# A minibinder against a YgaB family protein

The site on this YgaB family protein from Bacillus alveayuensis poses a problem of mixed chemistry. Its helices expose nonpolar side chains among glutamates and glutamines, so a binder must cover greasy surface while accommodating groups that prefer water. Nothing here has been assayed: all structures and effects on binding are model predictions.

Target sequence: MQSRFDQLVREQLATMEKLLFIQGEMERCQQLQTLLQDDEMIQEVESQISEMRQQLHNIQKTFERQTEEVIKTYQLEHI

Starting binder: MLKRFKKLIKKEIKKVAKKYGLSPAVEEEFQKKASEIIEEGEKLLAEAEGDEEKQEEIKRELFKALAGLFKELAEEIVKEKKKRKKKKKKKKKR

Folding the sequences together gives this model.
Amino acid sequence: MQSRFDQLVREQLATMEKLLFIQGEMERCQQLQTLLQDDEMIQEVESQISEMRQQLHNIQKTFERQTEEVIKTYQLEHI
Amino acid sequence: MLKRFKKLIKKEIKKVAKKYGLSPAVEEEFQKKASEIIEEGEKLLAEAEGDEEKQEEIKRELFKALAGLFKELAEEIVKEKKKRKKKKKKKKKR
């Protein structure tokens, strides 16, 4: 049977995966943007980067909450 | 390659250390461990460029190592908390 702590650690791990993925996607789009000369394409990529920044912010907040829950749950299970 | 991710992980360690009152020396130990884990991941990912399957495996091991580090951080917090509780209990039990 999986403990509450083990579940929270797996969720934290999944969130780290999302963080790295979005950061990587954003970096690729930023690199692509430096090579573009078409104003419409530049604007489209900037819009995608903006959306990824918002996703990253939200995922970062989730990671912070999960880290706190991992610590608090460990404390409760090891008093 | 993992520059922003590394910064985010190190920021979270700092935040936790401040919140739970860990000494600067203890925080630095965890910051060093986090840096070593992520830098090793950066090296392995660069060596596996073009091999998607191997890169995914390296990422999974990276996340597993970091999750383990946060577990160690929680263990340190509990150890310090128990130490403080024993100190208070001895003082009252006289």
């Amino acid at each position: 049977m999986q403990s509450r702590f083990d579940q929270l650690v797996r969720e934290q791990l999944a969130t780290m995966e999302k963080l790295l993925f979005i950061q990587g996607e954003m970096e690729r789009c930023q690199q692509l943007q430096t090579l573009l000369q078409d104003d419409e394409m530049i604007q489209e990529v900037e819009s995608q980067i903006s959306e990824m920044r918002q996703q990253l912010h939200n995922i970062q907040k989730t990671f912070e909450r999960q880290t706190e829950e991992v610590i608090k749950t460990y404390q409760l299970e090891h008093i | 390659m993992l520059k922003r991710f590394k910064k985010l992980i190190k920021k979270e360690i700092k935040k936790v250390a401040k919140k739970y009152g860990l000494s600067p020396a203890v925080e630095e130990e965890f910051q060093k461990k986090a840096s070593e884990i992520i830098e090793e991941g950066e090296k392995l990912l660069a060596e596996a460029e073009g091999d998607e399957e191997k890169q995914e495996e390296i990422k999974r091991e990276l996340f597993k190592a970091l999750a383990g580090l946060f577990k160690e951080l929680a263990e340190e917090i509990v150890k310090e908390k128990k130490k403080r509780k024993k100190k208070k209990k001895k003082k009252k039990k006289r």

The 94-residue binder meets the target mainly through its first and third helices. Each mutant is built from, and compared with, the best design so far, called the reference.

## Leu8His + Glu12Arg

In the first helix, binder Leu8 packs against target Leu19, Gln60 and Phe63, while binder Glu12 touches target Phe63, Thr67 and the like-charged Glu64. For this pair, predicted binding is far lower. Arg12 forms a salt bridge with target Glu64, but His8 keeps only Gln60. The new charge pair may not repay the lost nonpolar packing.

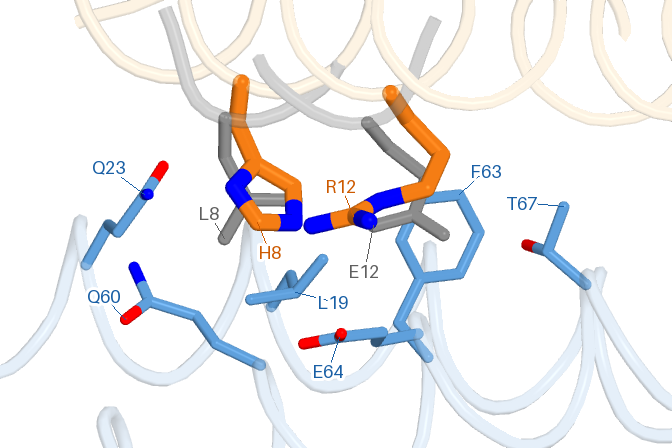
Leu8His + Glu12Arg near target Leu19, Gln60, Phe63 and Glu64, with old side chains gray, new ones orange and target residues blue. Each close-up shows one of several predicted models, with close polar atoms joined by dashes; the text goes by what most predictions agree on, which may be fewer bonds.

## Arg4Lys + Leu8Phe

Binder Arg4 rests on target Met26, and binder Leu8 on target Leu19, Gln60 and Phe63. Predicted target engagement improves, and this mutant becomes the reference. Lys4 only grazes the target, while Phe8 keeps all three partners, plausibly covering them more fully with its ring. Binder Lys64 also gains target Leu13, and binder Lys71 forms a salt bridge with target Asp6. Neither mutation can be credited alone.

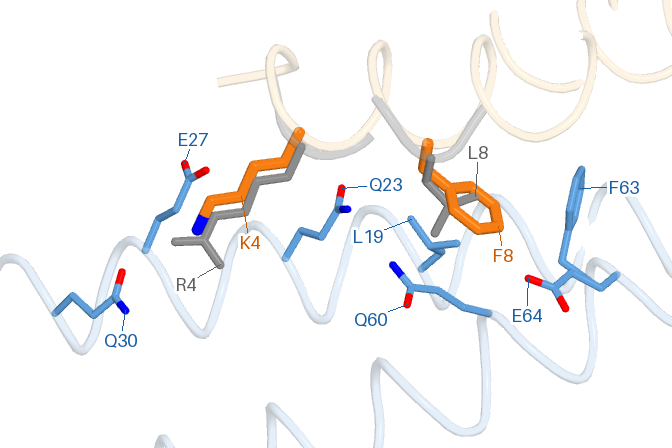
Arg4Lys + Leu8Phe near target Leu19, Gln23, Gln60 and Phe63.

## Glu75Gln

Binder Glu75, in the third helix, lies against target Tyr74. What Glu75Gln does is leave predicted binding about as it was. The glutamine makes the same contact, so the charge seems dispensable.

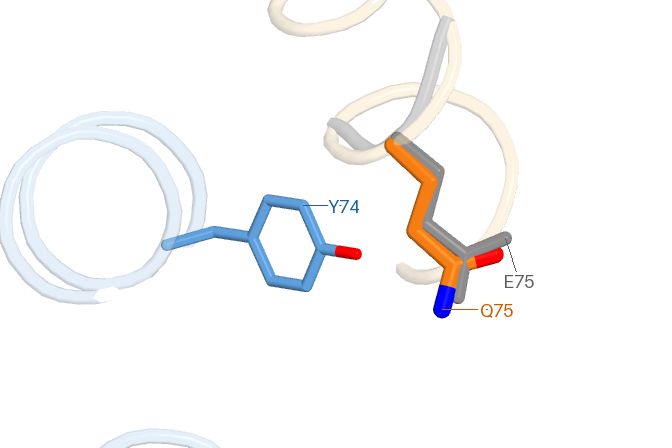
Glu75Gln beside target Tyr74.

## Val78Ser

Binder Val78 packs against target Tyr74, Gln75 and His78. With serine here, the model expects weaker binding. Ser78 retains only Tyr74, and binder Lys71 loses its salt bridge. The small hydroxyl side chain probably cannot cover this end of the site as branched valine does.

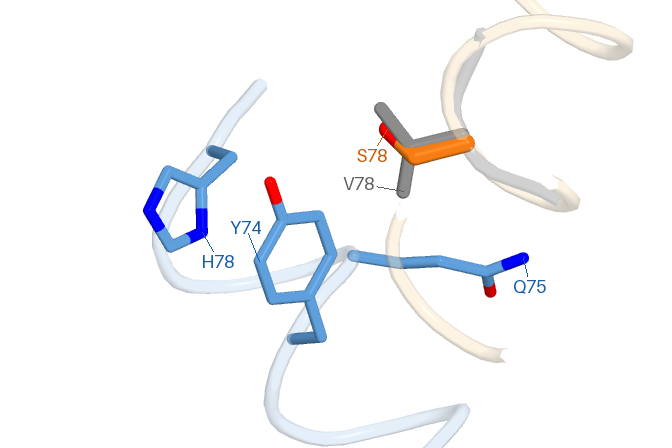
Val78Ser near target Tyr74, Gln75 and His78.

## Glu75Ile

Here isoleucine replaces binder Glu75 against target Tyr74. For Glu75Ile, predicted binding is steady. Ile75 keeps the contact while binder Ala74 loses its own with that ring, and the added hydrophobicity brings no evident gain.

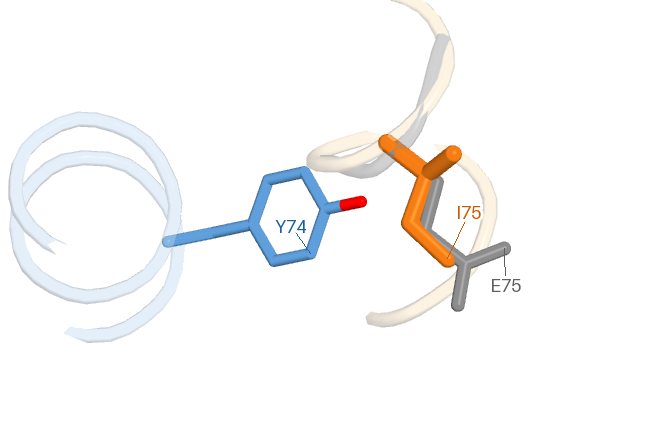
Glu75Ile beside target Tyr74.

## Lys4Arg + Ile9Leu + Lys71Met

Binder Lys4 brushes target Gln23 and Gln30, and binder Ile9 packs on target Phe63. Binder Lys71 touches target Phe5 and pairs with Asp6. Predicted engagement is sharply reduced. The model cannot place this mutant with confidence, so there are no new contacts to explain the drop or assign it to one mutation.

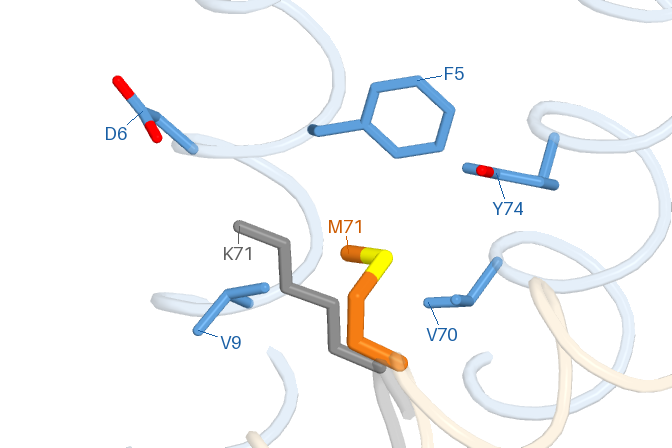
Lys71Met near target Phe5, Asp6 and Val9.

## Phe63Tyr + Ala67Ser + Lys71Asn

In the third helix, binder Phe63 covers target Leu13, Met16, Glu17 and Leu20, binder Ala67 lightly meets the surface around target Leu13, and binder Lys71 reaches target Phe5 and Asp6. These mutations greatly reduce predicted binding. Tyr63 and Ser67 keep the old partners, but Asn71 loses the salt bridge. Binder Phe5 also leaves target Met16, and binder Lys64 leaves target Leu13. A tyrosine hydroxyl on a largely nonpolar patch could be costly, as could the lost charge pair.

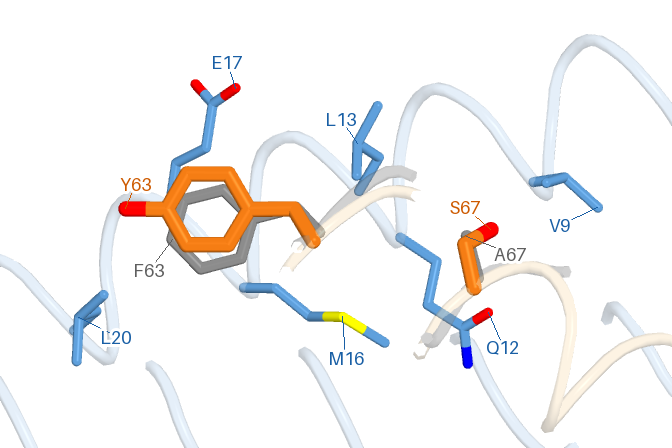
Phe63Tyr + Ala67Ser near target Leu13, Met16, Glu17 and Leu20.

## Met1Ser

Binder Met1, in the N-terminal loop, makes glancing contact with target Leu20 and Glu27. With serine in its place, binding is expected to improve, and the mutation enters the reference. Ser1 only skims target Glu27, so the contacts do not explain the gain.

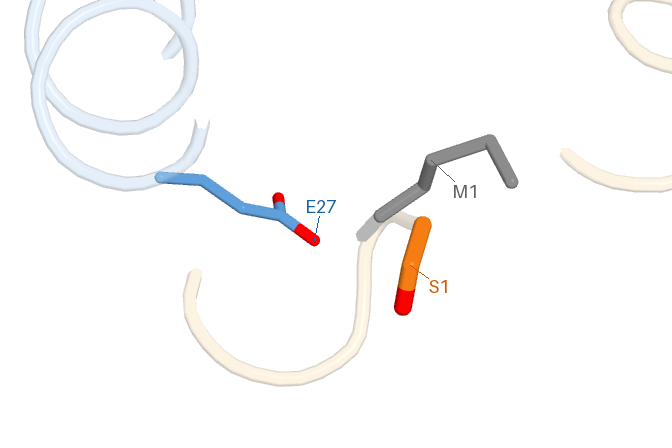
Met1Ser beside target Glu27.

## Lys4Arg + Val16Ser

Binder Lys4 sits loosely by target Gln23 and Gln30, while binder Val16, further along the first helix, packs on target Ile71. For this pair, predicted binding is lower. Arg4 brushes more residues without settling on any, and Ser16 only grazes target Thr67 and Ile71. Weaker nonpolar packing is a plausible cause, though the arginine may contribute.

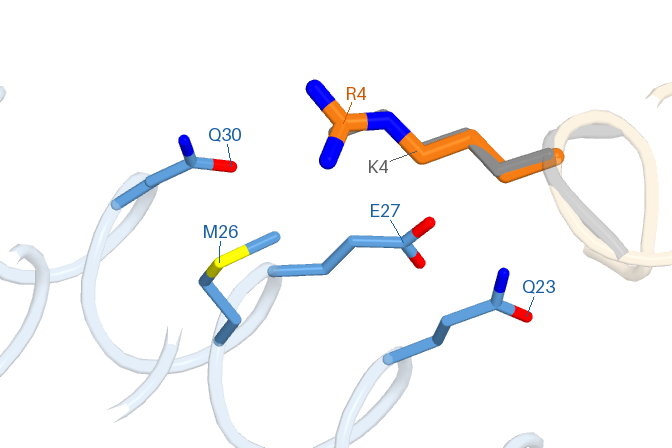
Lys4Arg near target Gln23, Met26, Glu27 and Gln30.

## Glu75Val

Binder Glu75, the neighbor of target Tyr74, becomes valine. Predicted engagement is comparable to the reference. Val75 touches the ring just as glutamine and isoleucine do, suggesting that this contact asks little of a side chain.

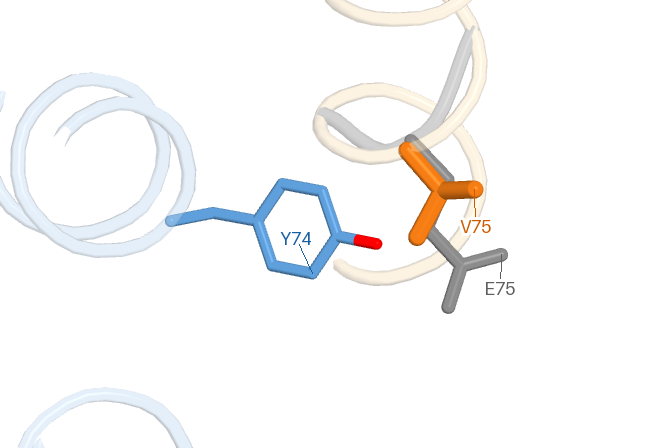
Glu75Val beside target Tyr74.

## Phe70His

Binder Phe70, in the third helix, packs against target Gln12, Phe63 and Thr67. Phe70His leaves predicted binding essentially unchanged, and the reference keeps phenylalanine. His70 holds target Phe63 and Thr67. Binder Glu12 and Glu75 gain hydrogen bonds to target Thr67 and Tyr74 respectively, while binder Val16 loses target Ile71. These shifts may roughly cancel.

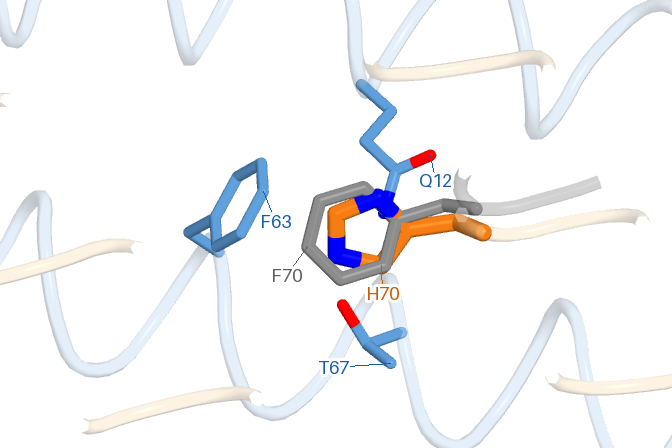
Phe70His near target Gln12, Phe63 and Thr67.

## Leu2Ala + Lys15Glu

Binder Leu2 packs on target Leu20 from the N-terminal loop, and binder Lys15 forms a salt bridge with target Glu64. Making both mutations is predicted to compromise binding severely. Ala2 has no stable contact, and Glu15 puts a negative charge beside target Glu64. Lost packing and repulsion probably outweigh the new hydrogen bonds from binder Ser1 and Glu12.

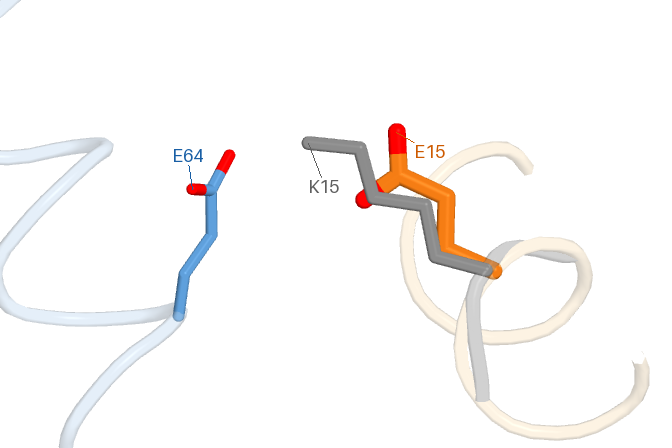
Lys15Glu beside target Glu64.

## Phe8Met + Ile9Glu + Ala67Gln

Binder Phe8 and Ile9 both touch target Phe63, with Phe8 also on Leu19 and Gln60. Binder Ala67 meets target Leu13. For this mutant, predicted binding is much lower. Met8 loses target Phe63, Glu9 brings a carboxylate against that ring, and Gln67 extends to target Val9 while binder Phe63 loses target Leu13. Any of these could hurt, though the His8 mutant likewise lacks contact between position 8 and target Phe63.

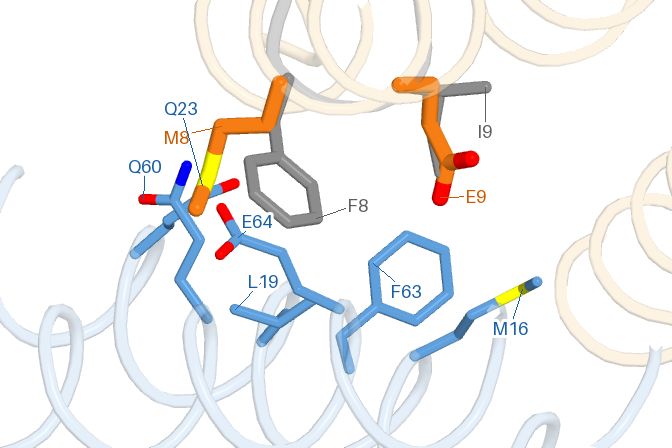
Phe8Met + Ile9Glu near target Leu19, Gln60 and Phe63.

## Lys59Ala

Binder Lys59, in the third helix, lies against target Leu20. Predicted engagement falls far below the reference. Ala59 makes no lasting contact, so the large effect may reflect the lysine's long hydrocarbon stem covering the leucine. Its charge could also matter on this acidic surface.

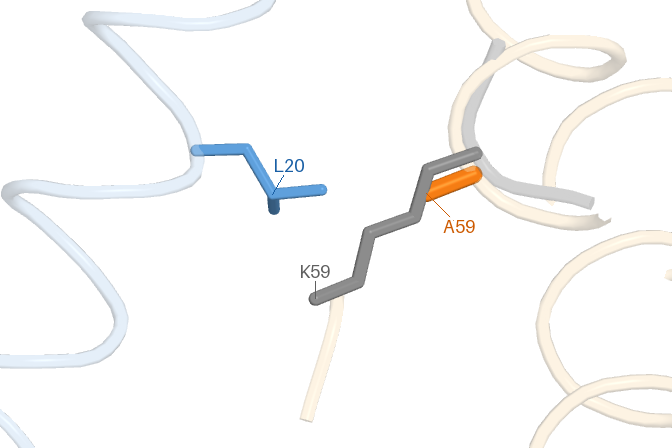
Lys59Ala beside target Leu20.

## Phe5Asn + Glu12Asp + Ala74Val

Binder Phe5 covers target Met16, Leu19 and Leu20, and its backbone hydrogen-bonds to Gln23. Binder Glu12 touches target Phe63 and Glu64, and binder Ala74 meets target Ile71 and Tyr74. Together the mutations cut predicted binding drastically, and no reliable bound structure emerges. Removing the ring from a nonpolar patch is a likely cause, but the other two mutations cannot be excluded.

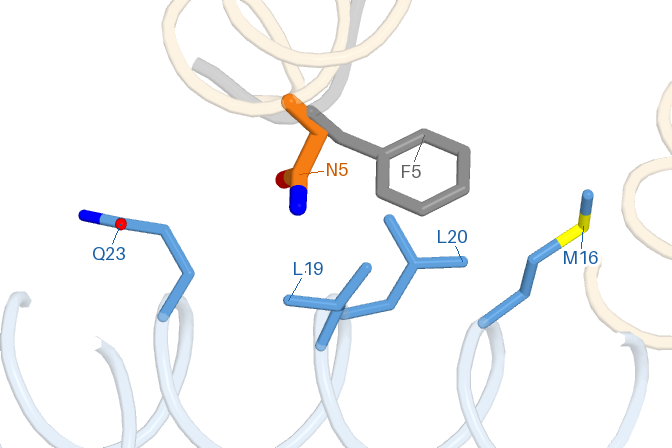
Phe5Asn near target Met16, Leu19, Leu20 and Gln23.

## Glu12Ile + Phe63Leu + Ala67Ser

Binder Glu12 lies against target Phe63 and the like-charged Glu64. Binder Phe63 spans target Leu13, Met16, Glu17 and Leu20, and binder Ala67 touches Leu13. With all three replaced, binding is expected to improve, making this the reference.

Ile12 keeps both partners without the repulsion, a plausible source of the gain. Leu63 retains all but target Leu13, Ser67 makes only light contact, and the backbone of binder Ser1 hydrogen-bonds to target Glu27. Since Ser67 also occurs in the much poorer Tyr63 mutant, it does not appear to decide either result.

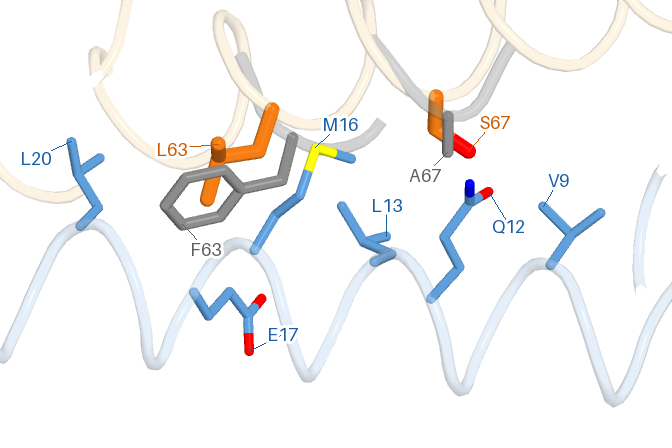
Phe63Leu + Ala67Ser near target Leu13, Met16, Glu17 and Leu20.

## Ile12Thr + Glu75Lys + Ile77Val

Binder Ile12 packs on target Phe63 and Glu64, binder Glu75 on target Tyr74, and binder Ile77 on target Ile71. For this mutant, predicted binding is steady, and the reference stands. Thr12 keeps target Phe63, binder Phe8 picks up target Glu64, and Lys75 and Val77 retain the old partners. Position 12 may need a neutral, branched side chain more than isoleucine specifically.

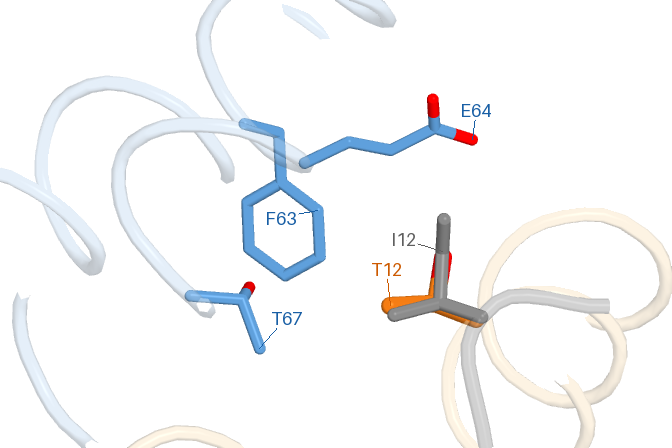
Ile12Thr near target Phe63, Glu64 and Thr67.

## Lys32Arg + Glu75Lys + Lys81Ala

Binder Lys32, in the second helix, has no regular target contact. Binder Glu75 meets target Tyr74, and binder Lys81 just reaches target Gln75. Predicted engagement is comparable, so none of these is carried forward. Arg32 and Ala81 make no stable contacts and Lys75 stays on target Tyr74, consistent with all three being peripheral.

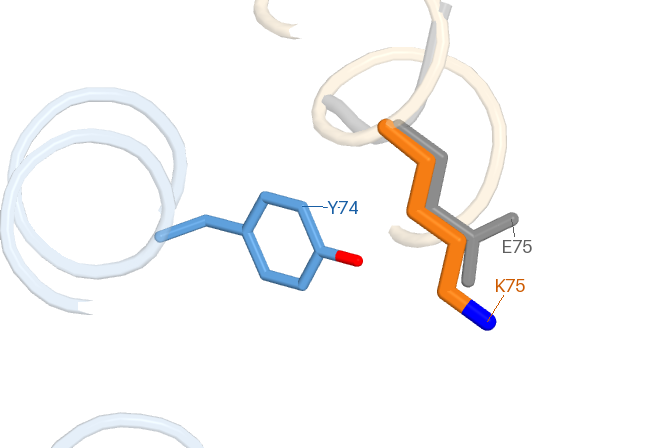
Glu75Lys beside target Tyr74.

## The resulting design

The best design carries Met1Ser + Arg4Lys + Leu8Phe + Glu12Ile + Phe63Leu + Ala67Ser. It is predicted to bind far better than the starting binder, and its interface is modelled with confidence.

Final sequence: SLKKFKKFIKKIIKKVAKKYGLSPAVEEEFQKKASEIIEEGEKLLAEAEGDEEKQEEIKRELLKALSGLFKELAEEIVKEKKKRKKKKKKKKKR

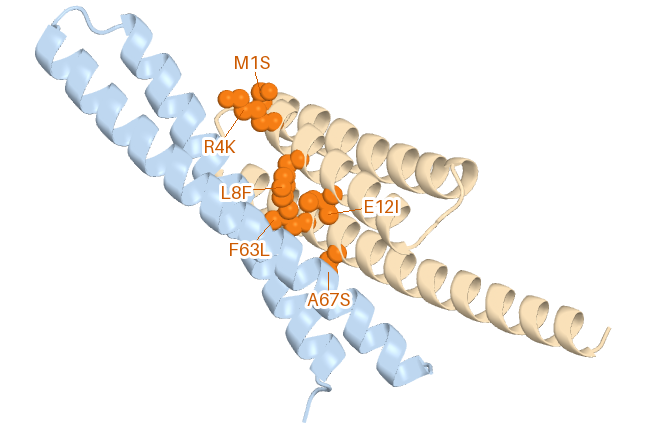
The whole final complex, with the target pale blue, the binder pale orange and side chains that differ from the start as orange spheres.

## What this target wants

The predictions favor continuous nonpolar cover. Binder Phe5, Leu63, Leu66 and the stem of Lys59 cover the patch formed by target Met16, Leu19 and Leu20. Binder Phe8, Ile9, Ile12 and Phe70 surround target Phe63, and binder Val16, Tyr20, Ala74, Ile77 and Val78 extend the interface over target Ile71 and Tyr74. Single mutations support a long side chain at binder position 59 and a branched nonpolar one at 78. Evidence for rings at 5 and 8, and a neutral residue at 12, comes only from combinations.

Along the acidic edge, the favored design pairs binder Lys15 and Lys19 with target Glu64 and Glu68, and keeps Lys71 against target Phe5 and Val9. Serine is preferred to methionine at binder position 1, position 70 accepts histidine, and 75 tolerates charged, polar and nonpolar residues.

The predictions argue against shortening binder Lys59 or Val78. More tentatively, they disfavor polar replacements at binder positions 5, 8, 9, 16 and 63, and acidic side chains facing target Glu64.